A phenylalanine in a loop of the target, an acetyltransferase (GNAT) family protein from Actinomycetes, is the landmark of this site. The starting nanobody surrounds it with side chains from its framework and all three binding loops, the CDRs. Nearby, a helical stretch of the target offers tyrosines, an arginine and a glutamate. The structures and binding effects described here may be plausible, but all are computed and none is measured.

Target sequence: MTEAGSWVIELADVNNPACEALLHDYYVEVSDRYYRLREGRDSTPEEIETGFPQMRSDDLAPPTGEFIVARRADDETALVGCVGLRRLRDDTGARVAELRRLYVRPELRRAGLGGSLLLCVEDVARVWGVTAMRLDTRLDLEEARALYLRHGWVEVPPFSDAFYAEVWYAKDL

Starting nanobody: QLQLVESGGGLVQAGGSMRLSCAASRNVEFGITGWHRQAPGKQRELVAKILGSSTDYADSVKGRFTISRDNTKNTVYLQMNSLKVEDTAVYYCAAEYLPSDVLYWGQGTQVTVSS

The landmark is target Phe163. Each trial makes substitutions in the incumbent, the best binder so far, and is judged against it.

The first trial is Gly52Val in CDR2, where the glycine only grazes target Glu39. The variant scores above the starting design and becomes the incumbent. Valine rests against Glu39 and hydrogen-bonds to it through its own backbone, while binder Ser53 gains a bond to the same glutamate. Valine probably both adds contact surface and steadies a flexible loop.

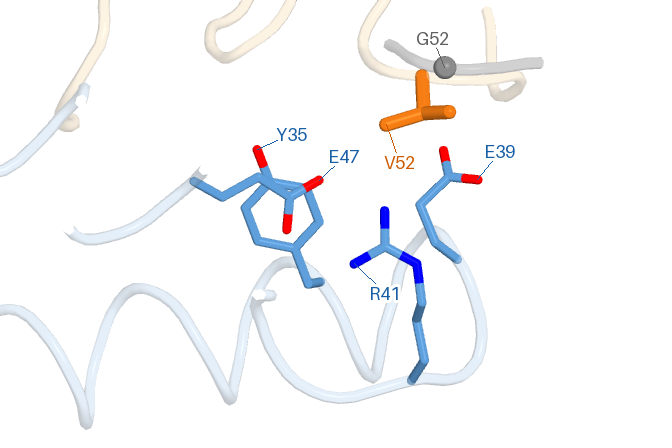
Gly52Val beside target Tyr35, Glu39 and Arg41, with the old residue gray, the new one orange and the target blue. Only one of the repeated predictions is pictured each time, with dashes for its possible hydrogen bonds; the text follows the consensus of the predictions, so the two can differ.

The next trial pairs Gly31Asn in CDR1 with Tyr97Asn in CDR3. The glycine brushes target Tyr164, and the tyrosine lies against target Thr50, Gly51 and Gln54. The pair scores far below the incumbent. No reliable bound arrangement emerges, so contacts cannot explain the drop. Losing the aromatic ring or losing glycine's backbone freedom could be responsible.

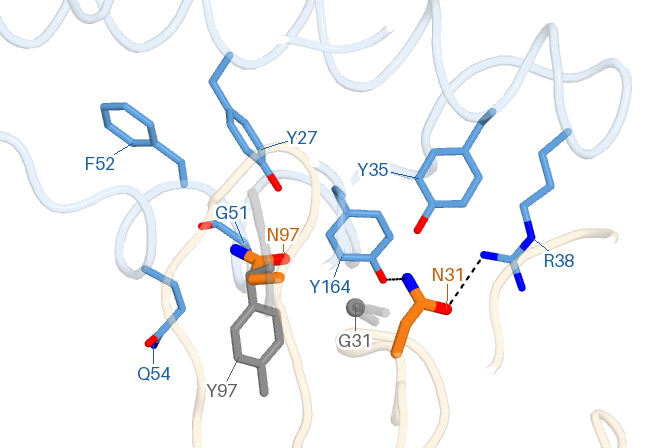
Tyr97Asn and Gly31Asn, with target Gly51, Gln54 and Tyr164.

Ser54Thr in CDR2 comes with Pro99Met in CDR3. The serine touches target Arg38 and hydrogen-bonds to Glu39, whereas the proline has no lasting contact in the incumbent. The result is level with the incumbent, which stays. Threonine keeps the serine's partners, and methionine reaches target Tyr26, Tyr27, Val30 and Met55. Losses elsewhere, including the backbone bond from binder Val52 to Glu39, may cancel those gains.

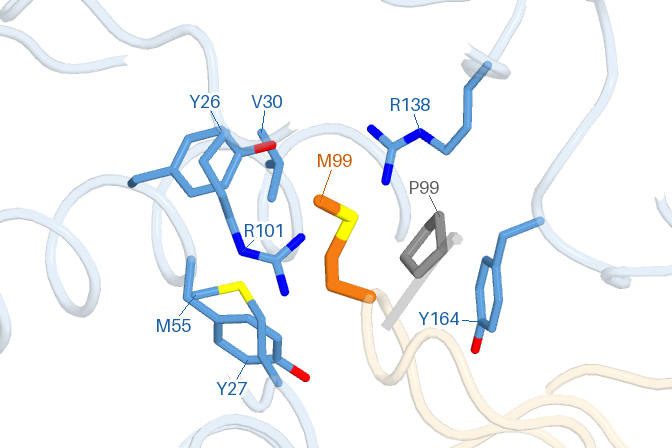
Pro99Met among target Tyr26, Tyr27, Val30 and Met55.

Another trial combines Phe30Tyr in CDR1 and Asp56Gln in CDR2. The phenylalanine leans on target Glu46, Glu47 and Thr50, and the aspartate forms a salt bridge with target Arg38. This variant scores far below the incumbent, and it cannot be placed on the target with confidence. Neutral glutamine cannot keep a salt bridge, and the added hydroxyl may fit poorly, but the two effects are inseparable here.

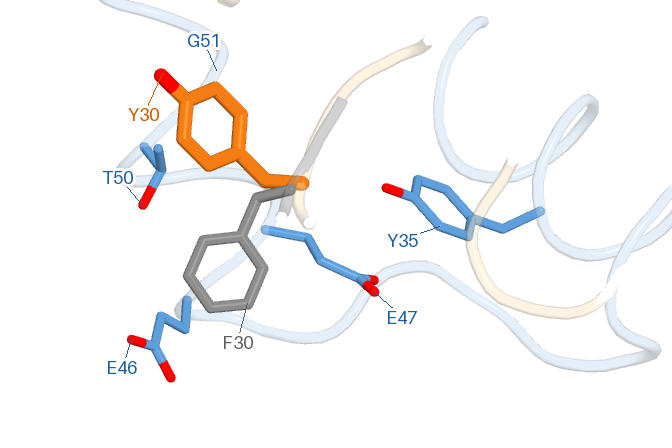
Phe30Tyr laid onto the earlier design's pose, near target Glu46, Glu47 and Thr50.

Pro99Met returns, now with Glu96Gln in CDR3. The proline lacks a steady partner, while the glutamate touches target Ala162 and Tyr164 and hydrogen-bonds to the backbone of Phe163. Together they score above the incumbent, and both are carried forward. Glutamine keeps those contacts, adding packing against Phe163 and a backbone bond to Tyr164. Methionine again meets target Tyr26, Tyr27, Val30 and Met55. Removing a charge beside aromatic rings and filling a hydrophobic patch could both help, though neither substitution is tested alone.

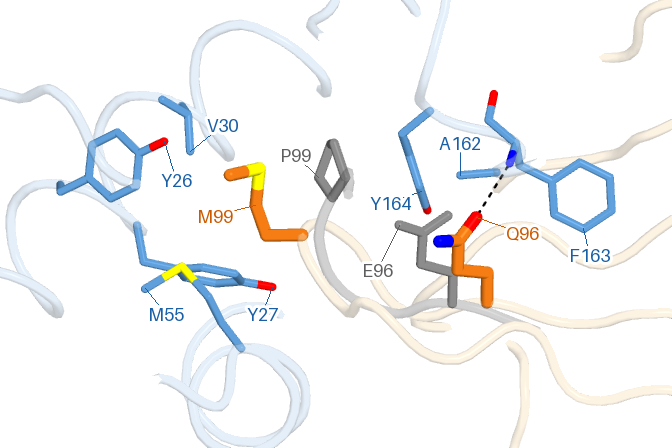
Pro99Met and Glu96Gln, with target Tyr27, Val30, Phe163 and Tyr164.

Also in CDR3, Ser100Ala accompanies Leu103Lys. The serine touches target Gln54 and bonds to its backbone, and the leucine sits against target Asp161 and Phe163. Scoring above the incumbent, this design takes its place. Alanine still touches Gln54, while lysine stays against Phe163 and hydrogen-bonds to the backbone of Asp161. Binder Asp101 also regains a salt bridge with target Arg101, lost in the previous trial. Lysine's long hydrocarbon stem and polar tip plausibly suit this aromatic and acidic loop, but the credit belongs to the pair.

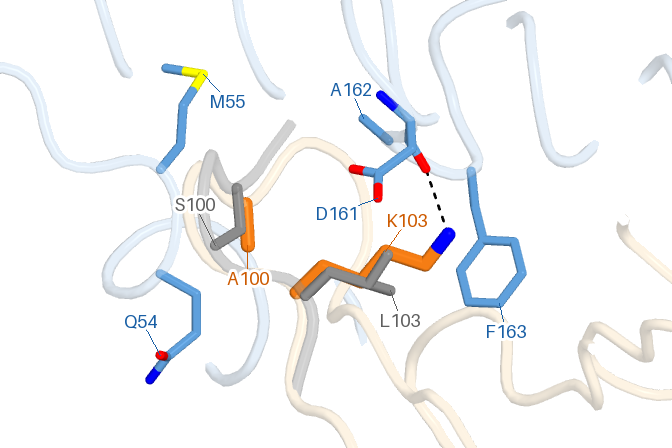
Leu103Lys and Ser100Ala, with target Gln54, Asp161 and Phe163.

Lys49Asp reverses a CDR2 charge. The lysine contacts target Phe163 and lies near target Arg38, which is also positive. The variant ties with the incumbent and is not kept. Aspartate retains the Phe163 contact and forms a salt bridge with Arg38, but binder Asp56 loses its own bridge to that arginine. The design seems merely to trade one ion pair for another.

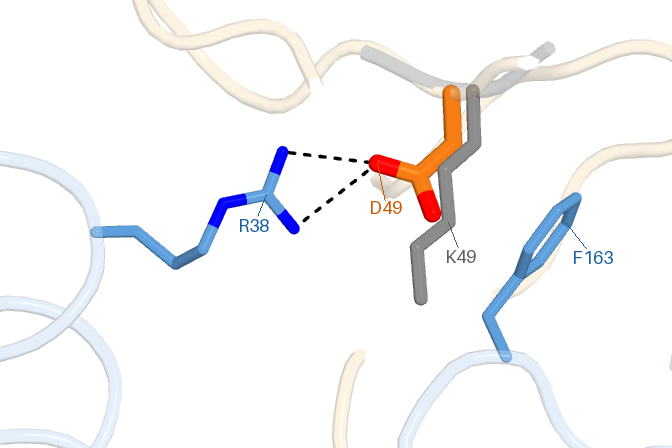
Lys49Asp with target Arg38 and Phe163.

Ile32Val in CDR1 is tried with Leu51Arg in CDR2. The isoleucine touches target Tyr34, Phe163 and Tyr164, and the leucine nestles among target Tyr34, Tyr35, Arg38 and Glu39. The combination scores far below the incumbent. The binder shifts, leaving valine without a steady contact and placing the new arginine by target Ala165 and Glu166. A positive charge may be unwelcome beside Arg38, and the shorter valine may also loosen the fit.

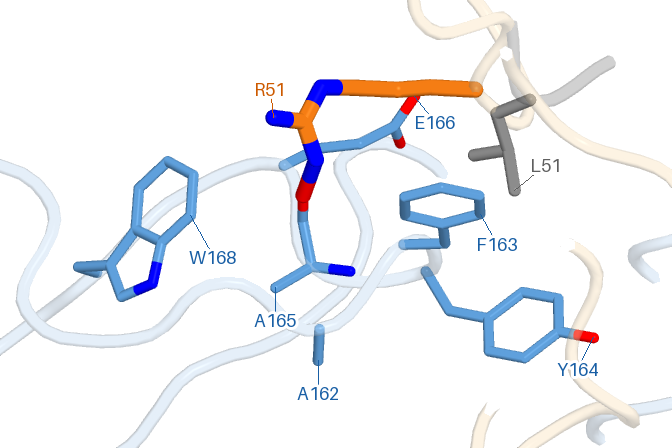
Leu51Arg near target Ala165 and Glu166, with the old binder laid onto the variant's pose.

Leu51Ile alters only the branching of that same leucine, the neighbor of target Tyr34, Tyr35, Arg38 and Glu39. It scores below the incumbent. Isoleucine keeps the tyrosines and the arginine but no longer reaches Glu39, and binder Ile32 loses its backbone bond to target Tyr164. Since the two side chains are similarly hydrophobic, shape appears to matter here.

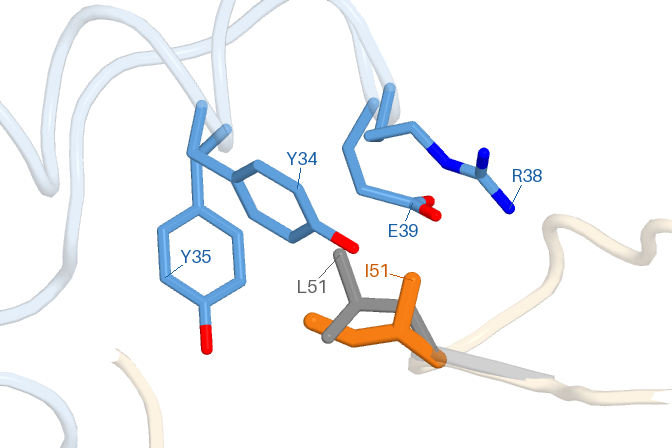
Leu51Ile among target Tyr34, Tyr35, Arg38 and Glu39.

Gln96Ser shortens the CDR3 residue that spans target Ala162, Phe163 and Tyr164 and hydrogen-bonds with that loop. The design scores below the incumbent. Serine touches only Phe163, and the hydrogen bonds are gone. Glutamate and glutamine both reach the target backbone from this position, which suggests that polarity needs length to go with it.

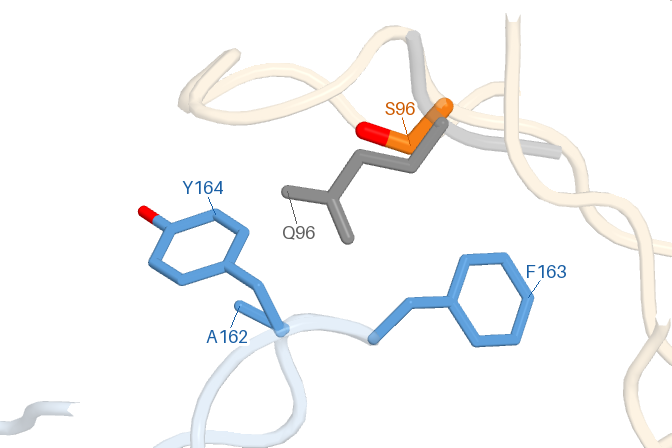
Gln96Ser beside target Ala162, Phe163 and Tyr164.

Val52Asn and Ser53Lys change adjacent CDR2 residues. Both bond to target Glu39 through their backbones, with valine adding packing and serine a side-chain hydrogen bond. This pair scores below the incumbent. Asparagine still touches and bonds to Glu39, but lysine keeps only the backbone bond, and binder Leu51 loses contact with target Arg38. No salt bridge appears, so the new charge may give nothing in return for the lost hydroxyl, although asparagine could share the blame.

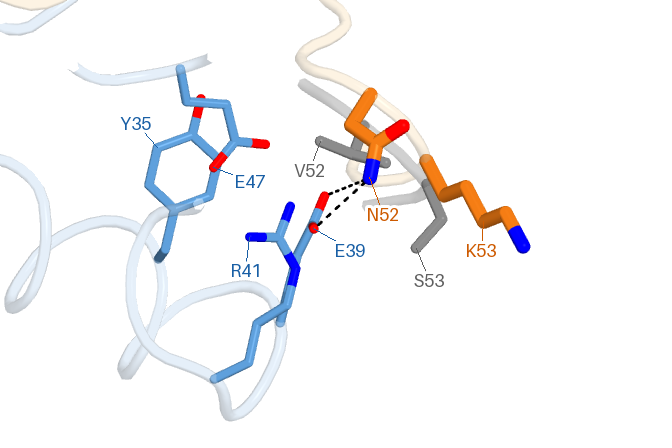
Val52Asn and Ser53Lys near target Tyr35, Glu39 and Arg41.

Lys103Tyr replaces the CDR3 lysine that lies against target Phe163 and bonds to the backbone of Asp161. The tyrosine version scores below the incumbent. It touches target Ala162 and bonds to that backbone instead, while binder Gln96 loses its packing against Ala162 and Phe163 and its bond to Tyr164. The bulky ring probably crowds a useful neighbor out of place.

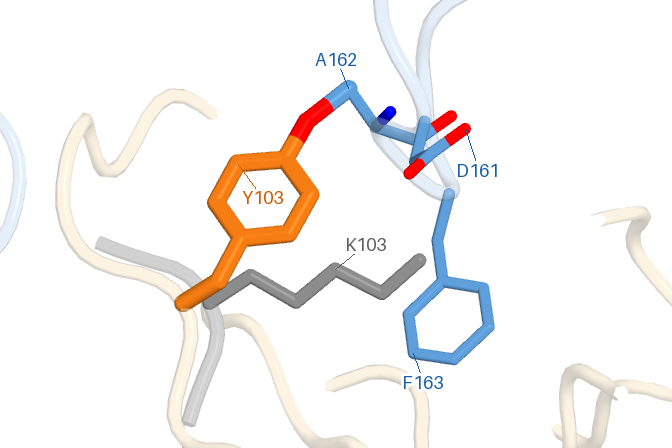
Lys103Tyr beside target Asp161, Ala162 and Phe163.

Val52Gly restores the starting residue where valine rests against target Glu39 and makes a backbone bond to it. The reversion scores far below the incumbent. Glycine hardly reaches Glu39, binder Ser54 loses a hydrogen bond to it, and binder Leu51 parts from target Arg38. This agrees with the first trial and suggests that valine supports the surrounding stretch of CDR2.

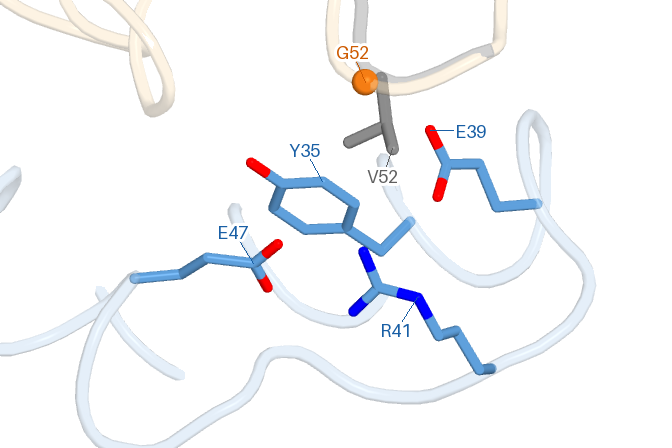
Val52Gly near target Tyr35, Glu39 and Arg41.

Leu51Asp puts an acid where leucine contacts target Tyr34, Tyr35, Arg38 and Glu39. It scores below the incumbent. Aspartate forms a salt bridge with Arg38 and both touches and hydrogen-bonds to Tyr34, but gives up Tyr35 and Glu39. The new polar bonds likely fail to repay the lost packing and the cost of taking a charge out of water.

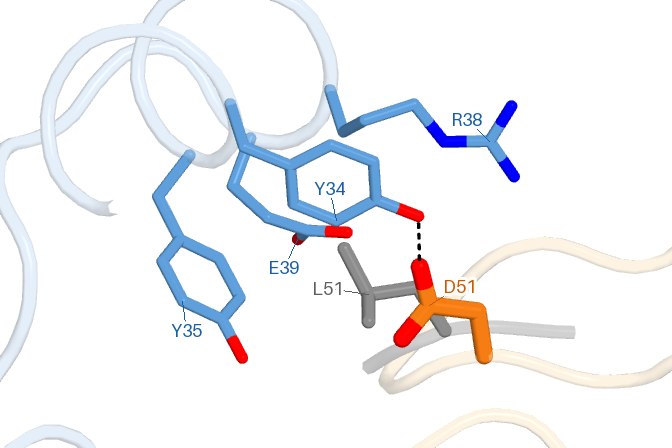
Leu51Asp among target Tyr34, Tyr35, Arg38 and Glu39.

Gly31Asp is combined with Leu51Lys. The glycine just skims target Tyr164, and the leucine sits among target Tyr34, Tyr35, Arg38 and Glu39. The variant scores far below the incumbent. Aspartate finds no stable partner, lysine holds only Tyr34 and Tyr35, and binder Phe30 comes away from target Glu46, Glu47 and Thr50. A disturbed CDR1 and a positive charge near Arg38 are both plausible causes.

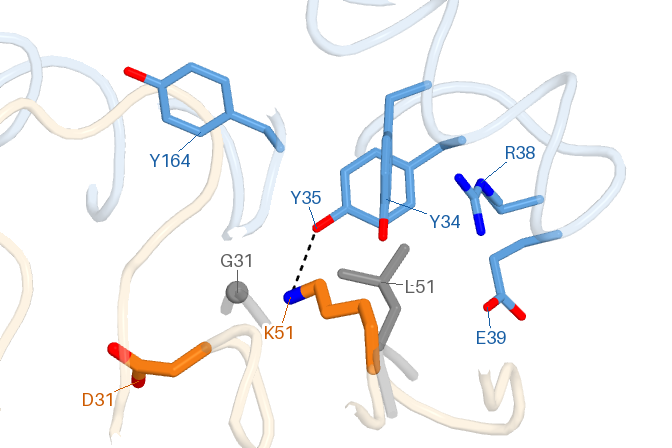
Leu51Lys and Gly31Asp, with target Tyr34, Tyr35, Arg38 and Tyr164.

The best design overall carries Gly52Val, Glu96Gln, Pro99Met, Ser100Ala and Leu103Lys. It scores far above the start, and its interface is predicted with confidence.

Final nanobody: QLQLVESGGGLVQAGGSMRLSCAASRNVEFGITGWHRQAPGKQRELVAKILVSSTDYADSVKGRFTISRDNTKNTVYLQMNSLKVEDTAVYYCAAQYLMADVKYWGQGTQVTVSS

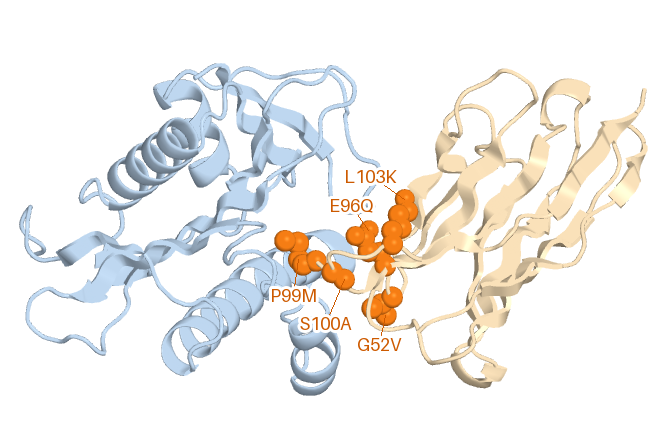
The final complex, with the target pale blue, the binder pale orange and the substituted side chains as orange spheres.

The predictions favor a binder that encloses target Phe163 and hydrogen-bonds to the backbone of its loop. Binder Ile32, His36 and Ala94 supply packing, while long, flexible side chains with polar tips, Gln96 and Lys103, supply both packing and bonds. Against the target helix bearing Tyr34, Arg38 and Glu39, they favor binder Leu51 and Val52, followed by small hydroxyl residues at 53 and 54. Valine has the clearest support, having been both added and removed on its own.

Hydrophobic binder residues Phe30, Tyr97, Leu98 and Met99 cover more of the target's helical surface. Salt bridges complete the modelled interface, joining binder Arg44 to target Asp161, binder Asp56 to target Arg38, and binder Asp101 to target Arg100 and Arg101.

In the binder, the predictions disfavor charge or altered branching at 51, glycine at 52, a short side chain at 96 and a bulky ring at 103. Changes to Phe30, Gly31, Ile32, Asp56 and Tyr97 call for caution, though the evidence comes only from paired substitutions. A new salt bridge earns no predicted gain here when it displaces an existing bridge or a close hydrophobic fit.